User: What surface does this nanobody cover on the ESX-1 secretion-associated protein from Segniliparus?

Target: MQPAEVRRIGSELQGDGNQVGRIETDVITAGNLLVSALSGTPAASSAQGFATGTAQLGESMNKYHDYLVAFGQSLISAAASYEKIDEHHGRAFASVENKIDQADAPFRGFQG

Starting nanobody: EVQLVESGGGLVQAGGSLRLSCVASGITIDRRILAWYRQPPGNERDWVATIGRGATAYADSVKGRFTVSRDNAKNTLYLQMNSLEPEDTATYYCWDQYRDIWGQGTLVTVSS

Backbone model:
């Protein structure tokens, strides 16, 4: 297994997950603009139905966003664990030390 | 049974501020797609703002002046309205877009 490649894939999945959230907002906004544009016309109830359908799609996109971000984080964590085990078996000491320093940098508080 | 109840409307001078509340029952609003709409006297209902999972969107006419937010502990959606103008006079409604359920509305009157 290539820990650096696993970390890269994990980071890409987190980025893809966040992009899904932005697309959700755009689709829902379009639905609401349509409801306003067609208000008071014979198409008003169809516009509301479309907007409701986009909100239901948005709930599915929220679940997909959660999955991508969580899976990406799991891959990043796995890569870090593998590098620590590899260092324990006599690999480069500096790589583990650098990662430990980064993990503690903003205090704890856990970030919050 | 799902219900949405708006409150916080009233008479306010131009340039003033109001915060509207929409209390939900029968659903948990966490991560739900919810919207504020308004209906000016004698006009059609217009979209104001939407809050999704972690993103918000606003109509151009209110952008920078209005802020939508939610308080999951109180199961309440808020609309903070600043720098109010007479054109903001309307009955304001919250909408559960996923379930196509509307509140009964709260009247906001902005006097010049």
């Amino acid at each position: 297994m290539q820990p650096a490649e696993v970390r890269r894939i994990g980071s890409e999945l987190q980025g893809d997950g966040n992009q899904v959230g932005r697309i959700e907002t755009d689709v829902i906004t379009a639905g609401n603009l349509l409801v306003s544009a067609l208000s008071g016309t014979p198409a008003a109830s169809s516009a509301q139905g479309f907007a409701t359908g986009t909100a239901q799609l948005g709930e599915s996109m929220n679940k997909y966003h959660d999955y991508l971000v969580a899976f990406g984080q799991s891959l990043i964590s796995a890569a870090a664990s593998y590098e620590k085990i590899d260092e324990h078996h006599g690999r480069a000491f500096a790589s583990v030390e650098n990662k430990i320093d980064q993990a503690d940098a903003p205090f704890r508080g856990f970030q919050g | 049974e799902v219900q949405l109840v708006e409150s916080g409307g009233g008479l306010v001078q131009a340039g003033g501020s109001l915060r509207l509340s929409c209390v939900a029952s029968g659903i948990t609003i966490d991560r739900r797609i919810l919207a504020w709409y308004r209906q000016p006297p004698g006009n059609e209902r217009d979209w104001v703002a939407t809050i999704g999972r972690g993103a918000t969107a606003y109509a151009d006419s209110v952008k920078g002046r209005f802020t939508v937010s939610r308080d999951n502990a109180k199961n309440t959606l808020y609309l903070q309205m600043n720098s109010l103008e007479p054109e903001d006079t309307a009955t304001y409604y919250c909408w559960d877009q996923y379930r196509d359920i509307w509140g009964q509305g709260t009247l906001v009157t902005v006097s010049s």

Reply: It covers a mostly helical face, including target Thr25 to Ser36 and Gln48 to Asp66, plus a loop at Ser39 and Gly40. Numbering is sequential along each chain, without an antibody scheme. All structures and binding effects here are model predictions, and experiments might disagree.

User: What happens with nanobody Thr56 to Val, Tyr98 to Arg and Asp100 to Phe?

Reply: Thr56 has no steady contact, Tyr98 lies against target Ala55, Gln56 and Glu59, and Asp100 hydrogen-bonds to target Gln48. The mutant underperforms in silico. It has no reliable pose, so contacts cannot explain why.

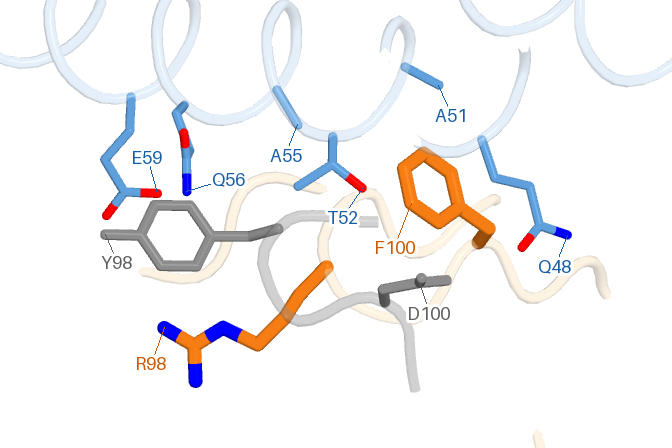
Tyr98 to Arg and Asp100 to Phe near target Gln48, Ala55 and Glu59, with old side chains gray, new ones orange and target residues blue. The close-ups each come from a single predicted structure, whose polar contacts are dashed; the text counts only contacts that most of the models share.

User: And Ile33 to Tyr with Asp100 to Asn?

Reply: Ile33, in CDR1, touches target Ile28, Ala55 and Gly58, while Asp100, in CDR3, bonds to target Gln48. This mutant is predicted to bind more tightly and becomes the parent sequence. Tyr33 keeps those contacts, reaches target Glu59 and hydrogen-bonds to Glu24. Asn100 rests against target Thr52, and nanobody Trp102 takes over Gln48. A ring with a polar tip plausibly suits this partly nonpolar, partly acidic patch, though either mutation could be responsible.

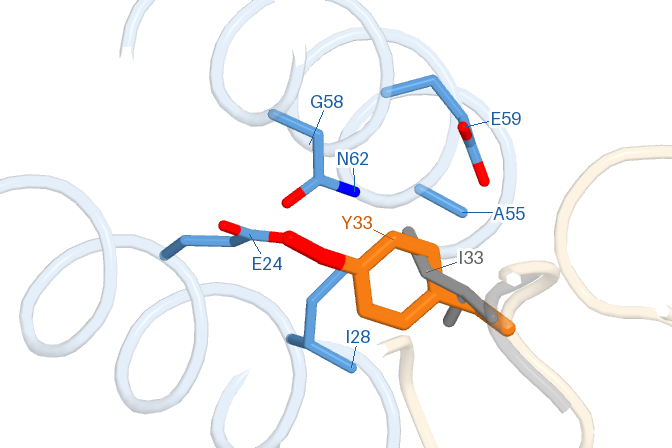
Ile33 to Tyr beside target Glu24, Ile28 and Gly58.

User: What about Tyr33 to Trp, Tyr98 to Leu and Asn100 to Tyr?

Reply: Tyr33 spans target Glu24 to Glu59, Tyr98 covers Ala55, Gln56 and Glu59, and Asn100 meets Thr52. The combination is predicted to destabilize the complex. Trp33 keeps the Glu24 bond but leaves target Ala55, Gly58 and Glu59, and Leu98 also loses Glu59. Tyr100 contacts target Gln48 while Trp102 lets go of it. Any of these losses might matter.

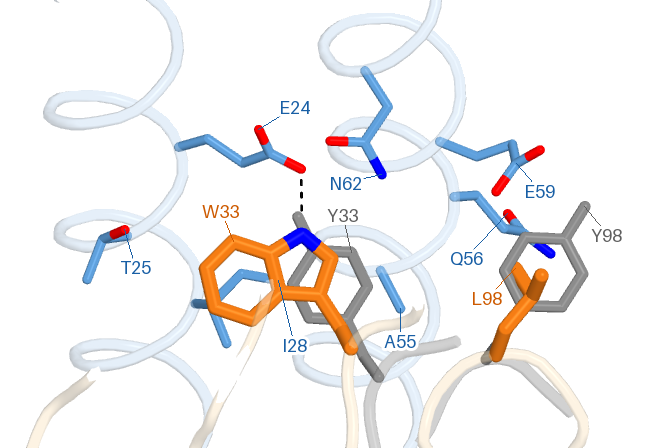
Tyr33 to Trp and Tyr98 to Leu near target Glu24, Ile28 and Gln56.

User: How does Ala55 to Phe fare on the nanobody?

Reply: This small CDR2 residue touches only target Thr25. The mutant is more likely to bind, by the model, and is the new parent sequence. Phe55 reaches target Ile28 too, and Tyr33 gains a hydrogen bond to the target's Gly58 backbone. The ring probably buries nonpolar surface that alanine cannot reach.

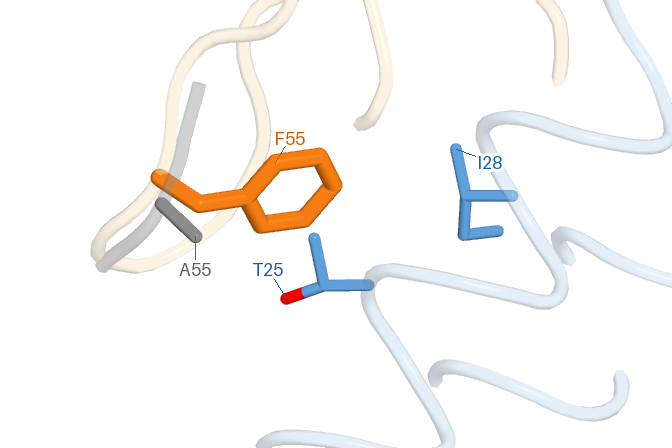
Ala55 to Phe beside target Thr25 and Ile28.

User: And Thr50 to Leu with Gly54 to His?

Reply: Both are in CDR2, where Thr50 hydrogen-bonds to target Asn32 and Gly54 has no lasting contact. The pair is predicted to stabilize the complex and is carried forward. Leu50 settles against target Ile28 and Thr29, and His54 against His65, although Arg53 loses its bond to the target's Asn62 backbone. The added contact seems to outweigh the lost hydrogen bonds, but the credit cannot be divided.

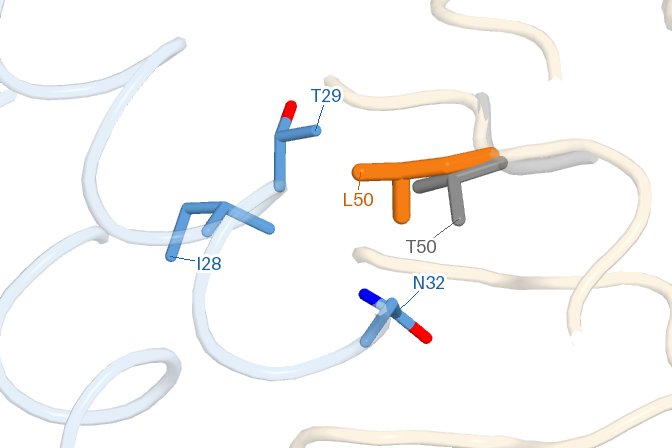
Thr50 to Leu near target Ile28, Thr29 and Asn32.

User: What follows from Ala35 to His and His54 to Tyr?

Reply: Ala35 grazes target Asn32, and His54 leans on His65. The mutant is predicted to bind much more weakly. His35 hydrogen-bonds to target Asn32 and Tyr54 to Asp66, but the nanobody's framework loses ground: Trp47 leaves target Thr29 and Leu33, and Glu44 leaves Ser39. The larger side chains may be prying the framework away.

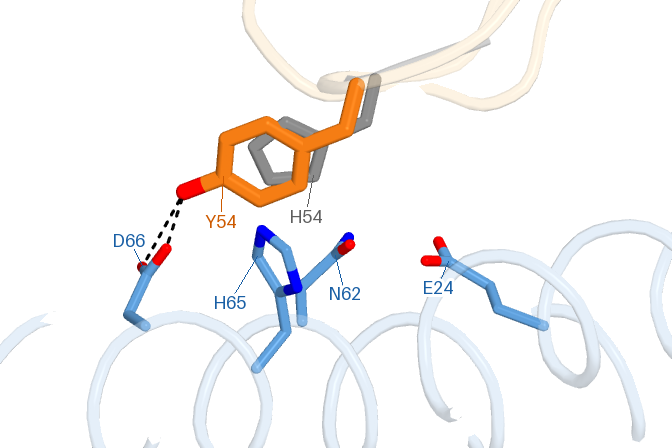
His54 to Tyr near target Asn62, His65 and Asp66.

User: Suppose the mutations are Tyr33 to Ile, His54 to Arg and Phe55 to Ala?

Reply: Tyr33 bonds to target Glu24, Asn62 and the Gly58 backbone, His54 touches His65, and Phe55 covers Glu24, Thr25 and Ile28. This mutant is less likely to bind, by the model. Ile33 retains only target Ile28 and Ala55, and nanobody Ala55 only Thr25. Arg54 forms a salt bridge with target Glu24, which apparently cannot make up for the missing rings.

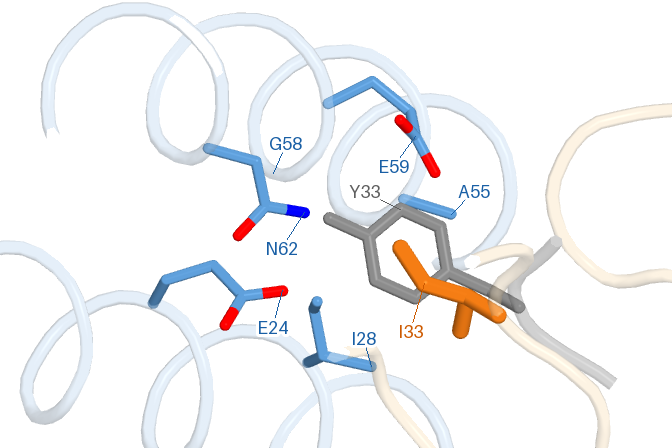
Tyr33 to Ile among target Glu24, Ile28 and Gly58.

User: And Tyr33 to Thr, Gln97 to Asp and Tyr98 to Ser?

Reply: Tyr33 bridges target Glu24 and Gly58, Gln97 hydrogen-bonds to Asn32 and the Ala51 backbone, and Tyr98 covers Ala55, Gln56 and Glu59. The mutant underperforms badly in silico, and its placement is uncertain. The shorter side chains may fail to reach their partners, and aspartate cannot donate glutamine's side-chain hydrogen bonds.

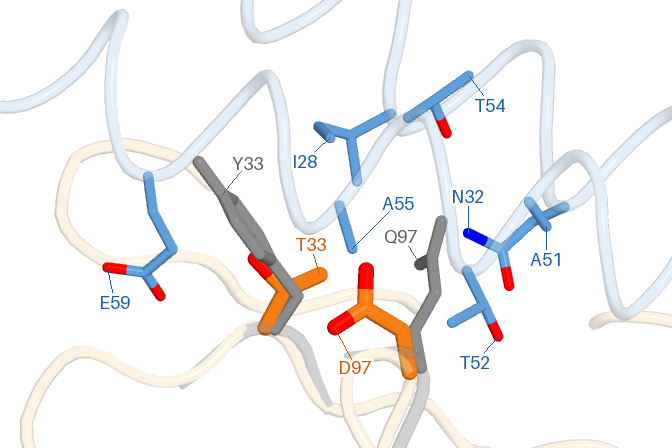
Tyr33 to Thr and Gln97 to Asp, overlaid on the parent sequence's pose near target Ile28, Asn32 and Ala51.

User: What does Ala57 to Glu do?

Reply: Ala57, in CDR2, just brushes target Thr29. The mutation is predicted to destabilize the complex severely, and no dependable pose emerges. Glutamate may be too large here, or be repelled by target Asp26.

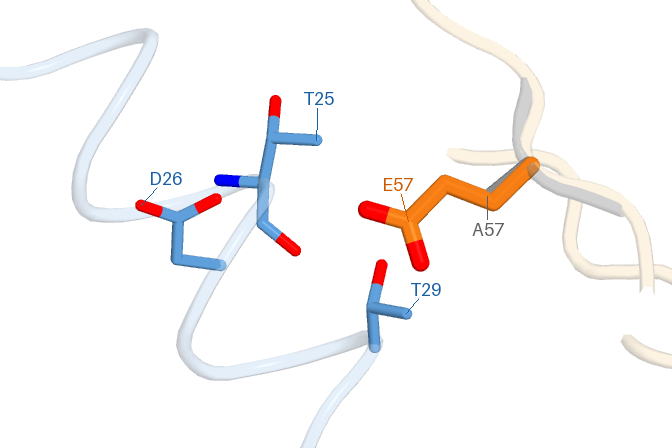
Ala57 to Glu, overlaid on the parent sequence's pose near target Thr25, Asp26 and Thr29.

User: How about Tyr98 to Trp with Asn100 to Asp?

Reply: Tyr98 lies along target Ala55, Gln56 and Glu59, while Asn100 skims Gln48 and Thr52. Weaker binding is predicted. Trp98 keeps target Ala55 and Gln56 and hydrogen-bonds to Glu59, and Asp100 stays peripheral. Trp102 loses target Gln48, which may account for the decline.

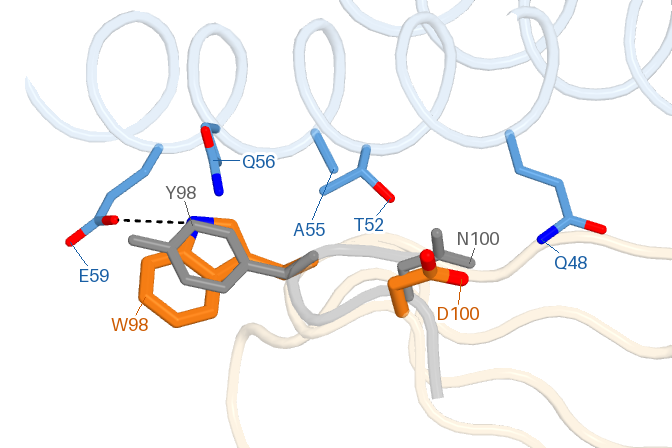
Tyr98 to Trp and Asn100 to Asp near target Gln48, Gln56 and Glu59.

User: And Leu50 to Pro with Phe55 to Tyr?

Reply: Leu50 contacts target Ile28 and Thr29, and Phe55 contacts Glu24, Thr25 and Ile28. The pair underperforms in silico. Tyr55 keeps target Thr25 and Ile28, while Pro50 touches Asn32 instead of leucine's partners. Proline may sacrifice nonpolar contact and strain the backbone, but its effect is not isolated.

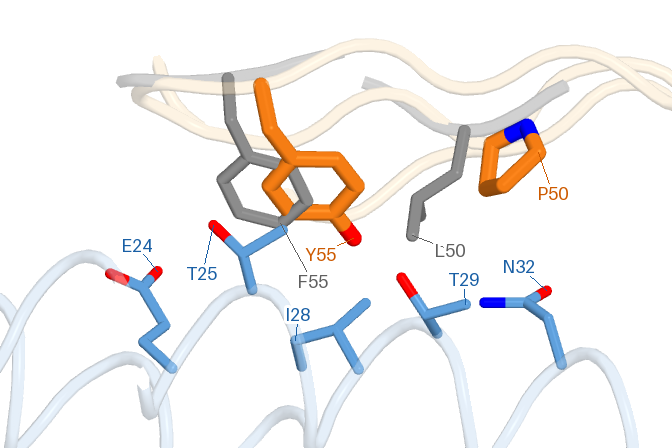
Leu50 to Pro and Phe55 to Tyr near target Thr25, Ile28 and Asn32.

User: What about Tyr33 to Phe, Arg53 to Gln and Tyr98 to Ser?

Reply: Tyr33 bonds to target Glu24, Asn62 and Gly58, Arg53 forms a salt bridge with Asp66, and Tyr98 covers Ala55, Gln56 and Glu59. Predicted binding is about the same, so the parent sequence stays. Phe33 fills the same patch without hydrogen bonds, Gln53 bonds to target Asn62 and Asp66, and Ser98 to Gln56 and Glu59. The ring at 33 may matter more than its hydroxyl, although the new bonds could mask a loss.

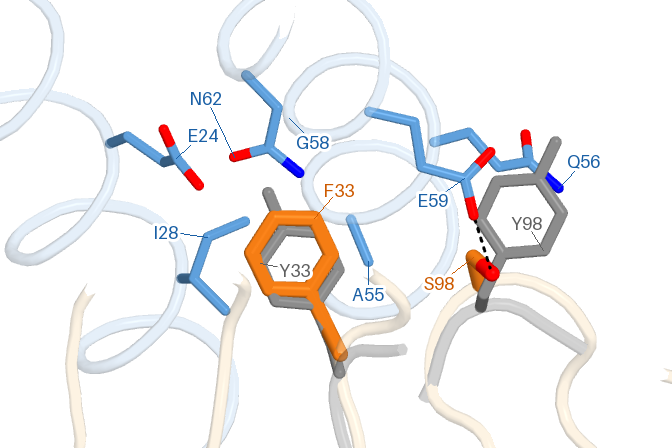
Tyr33 to Phe and Tyr98 to Ser near target Glu24, Ile28 and Glu59.

User: And Phe55 to Ser with Gln97 to Lys?

Reply: Phe55 covers target Thr25 and Ile28, and Gln97 links Asn32 to Ala51. The mutant is far less likely to bind, by the model, which cannot place it with confidence. Serine presumably uncovers nonpolar surface, while lysine may bury a charge among uncharged neighbours.

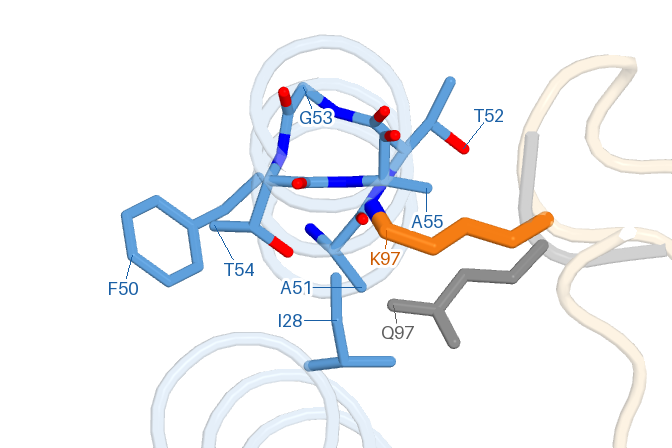
Gln97 to Lys, overlaid on the parent sequence's pose near target Ile28, Ala51 and Thr54.

User: How do Arg32 to Lys and Asn100 to Leu compare?

Reply: Arg32 only grazes target Glu59, as Asn100 does Gln48 and Thr52. The mutant performs about equally in silico and is not kept. Lys32 has no steady partner, and Leu100 sits against target Gln48 and Thr52. Both positions seem marginal to the interface.

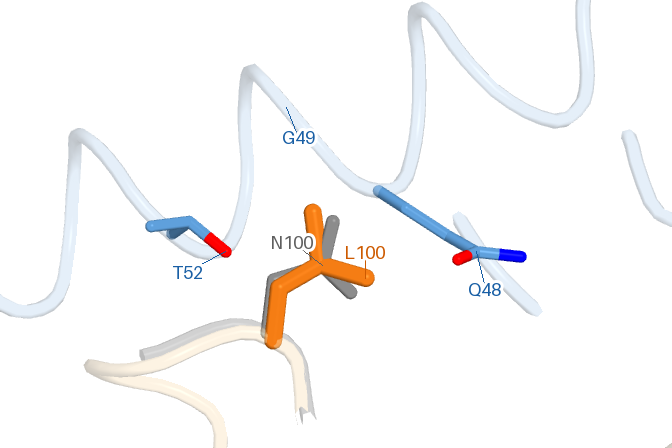
Asn100 to Leu near target Gln48 and Thr52.

User: What happens with Arg31 to Gly, Arg53 to Ser and Tyr98 to Leu?

Reply: Arg31 brushes target Glu59, Arg53 pairs with Asp66, and Tyr98 covers Ala55, Gln56 and Glu59. This mutant outperforms the parent sequence in silico and replaces it. Gly31 has no steady contact, Ser53 hydrogen-bonds to target Asn62, and Leu98 keeps tyrosine's partners. Tyr33 trades its bond with target Asn62 for one to the Glu59 backbone. The salt bridge appears dispensable, but the contacts do not clearly explain the gain, and Leu98 also appears in an earlier mutant that underperforms.

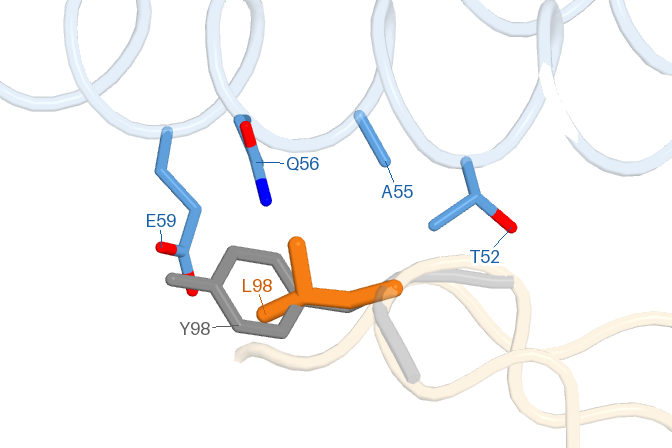
Tyr98 to Leu beside target Ala55, Gln56 and Glu59.

User: And Asp30 to Ser?

Reply: Asp30, in CDR1, has no stable target contact. Predicted binding is essentially unchanged, and the parent sequence stays. His54 gains a hydrogen bond to target Asn62, but Ser30 makes no steady contact either, which probably explains the indifference.

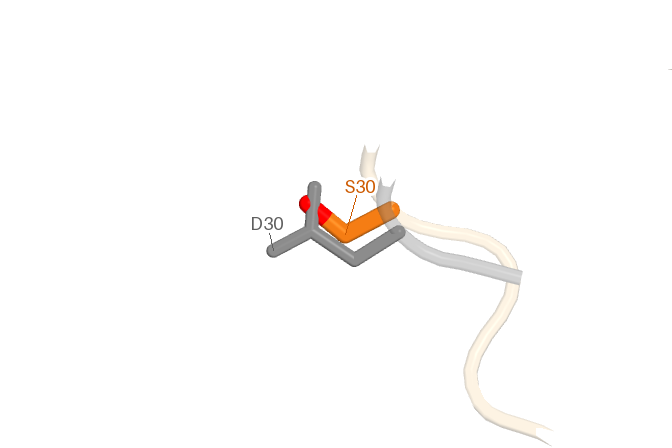
Asp30 to Ser, with no target residue close enough to draw.

User: Which design is best overall?

Reply: It carries Gly31, Tyr33, Leu50, Ser53, His54, Phe55, Leu98 and Asn100. It has a confidently modelled interface and is predicted to bind far more tightly than the start.

Final nanobody: EVQLVESGGGLVQAGGSLRLSCVASGITIDGRYLAWYRQPPGNERDWVALIGSHFTAYADSVKGRFTVSRDNAKNTLYLQMNSLEPEDTATYYCWDQLRNIWGQGTLVTVSS

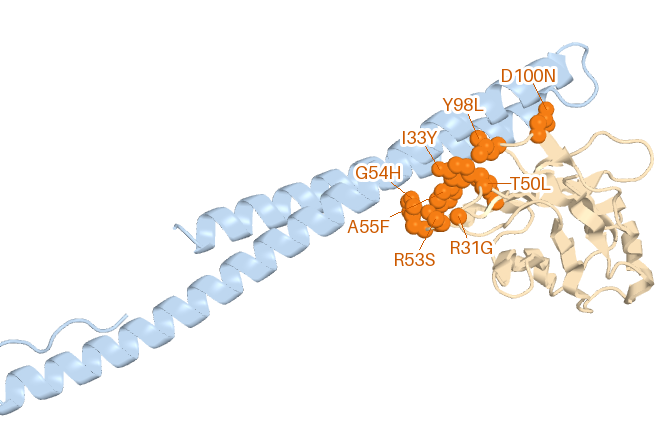
The final complex, with the target pale blue, the nanobody pale orange and side chains that differ from the start as orange spheres.

User: So what does this target want from a binder?

Reply: The predictions favor nonpolar cover around target Ile28, with Phe at nanobody position 55, Leu at 50 and a ring at 33, where Tyr also bonds to target Glu24. They favor keeping Gln97 between target Asn32 and Ala51, along with the contacts of Tyr37, Trp47 and Trp95 around target Asn32, Val35 and Ala51, and of Trp102 with Gln48. At the edge, the best design has His54 against target His65, Ser53 bonded to Asn62 and Leu98 over Ala55 and Gln56. Nanobody positions 30, 32 and 100 tolerate some change.

The clearest thing to avoid is Glu at 57. Small residues at 33 or 55, a charge at 97, Pro at 50 and His35 with Tyr54 also look unfavorable, though that evidence comes largely from combined mutations. Close fit along the helices seems to count for more in these predictions than salt bridges at the rim.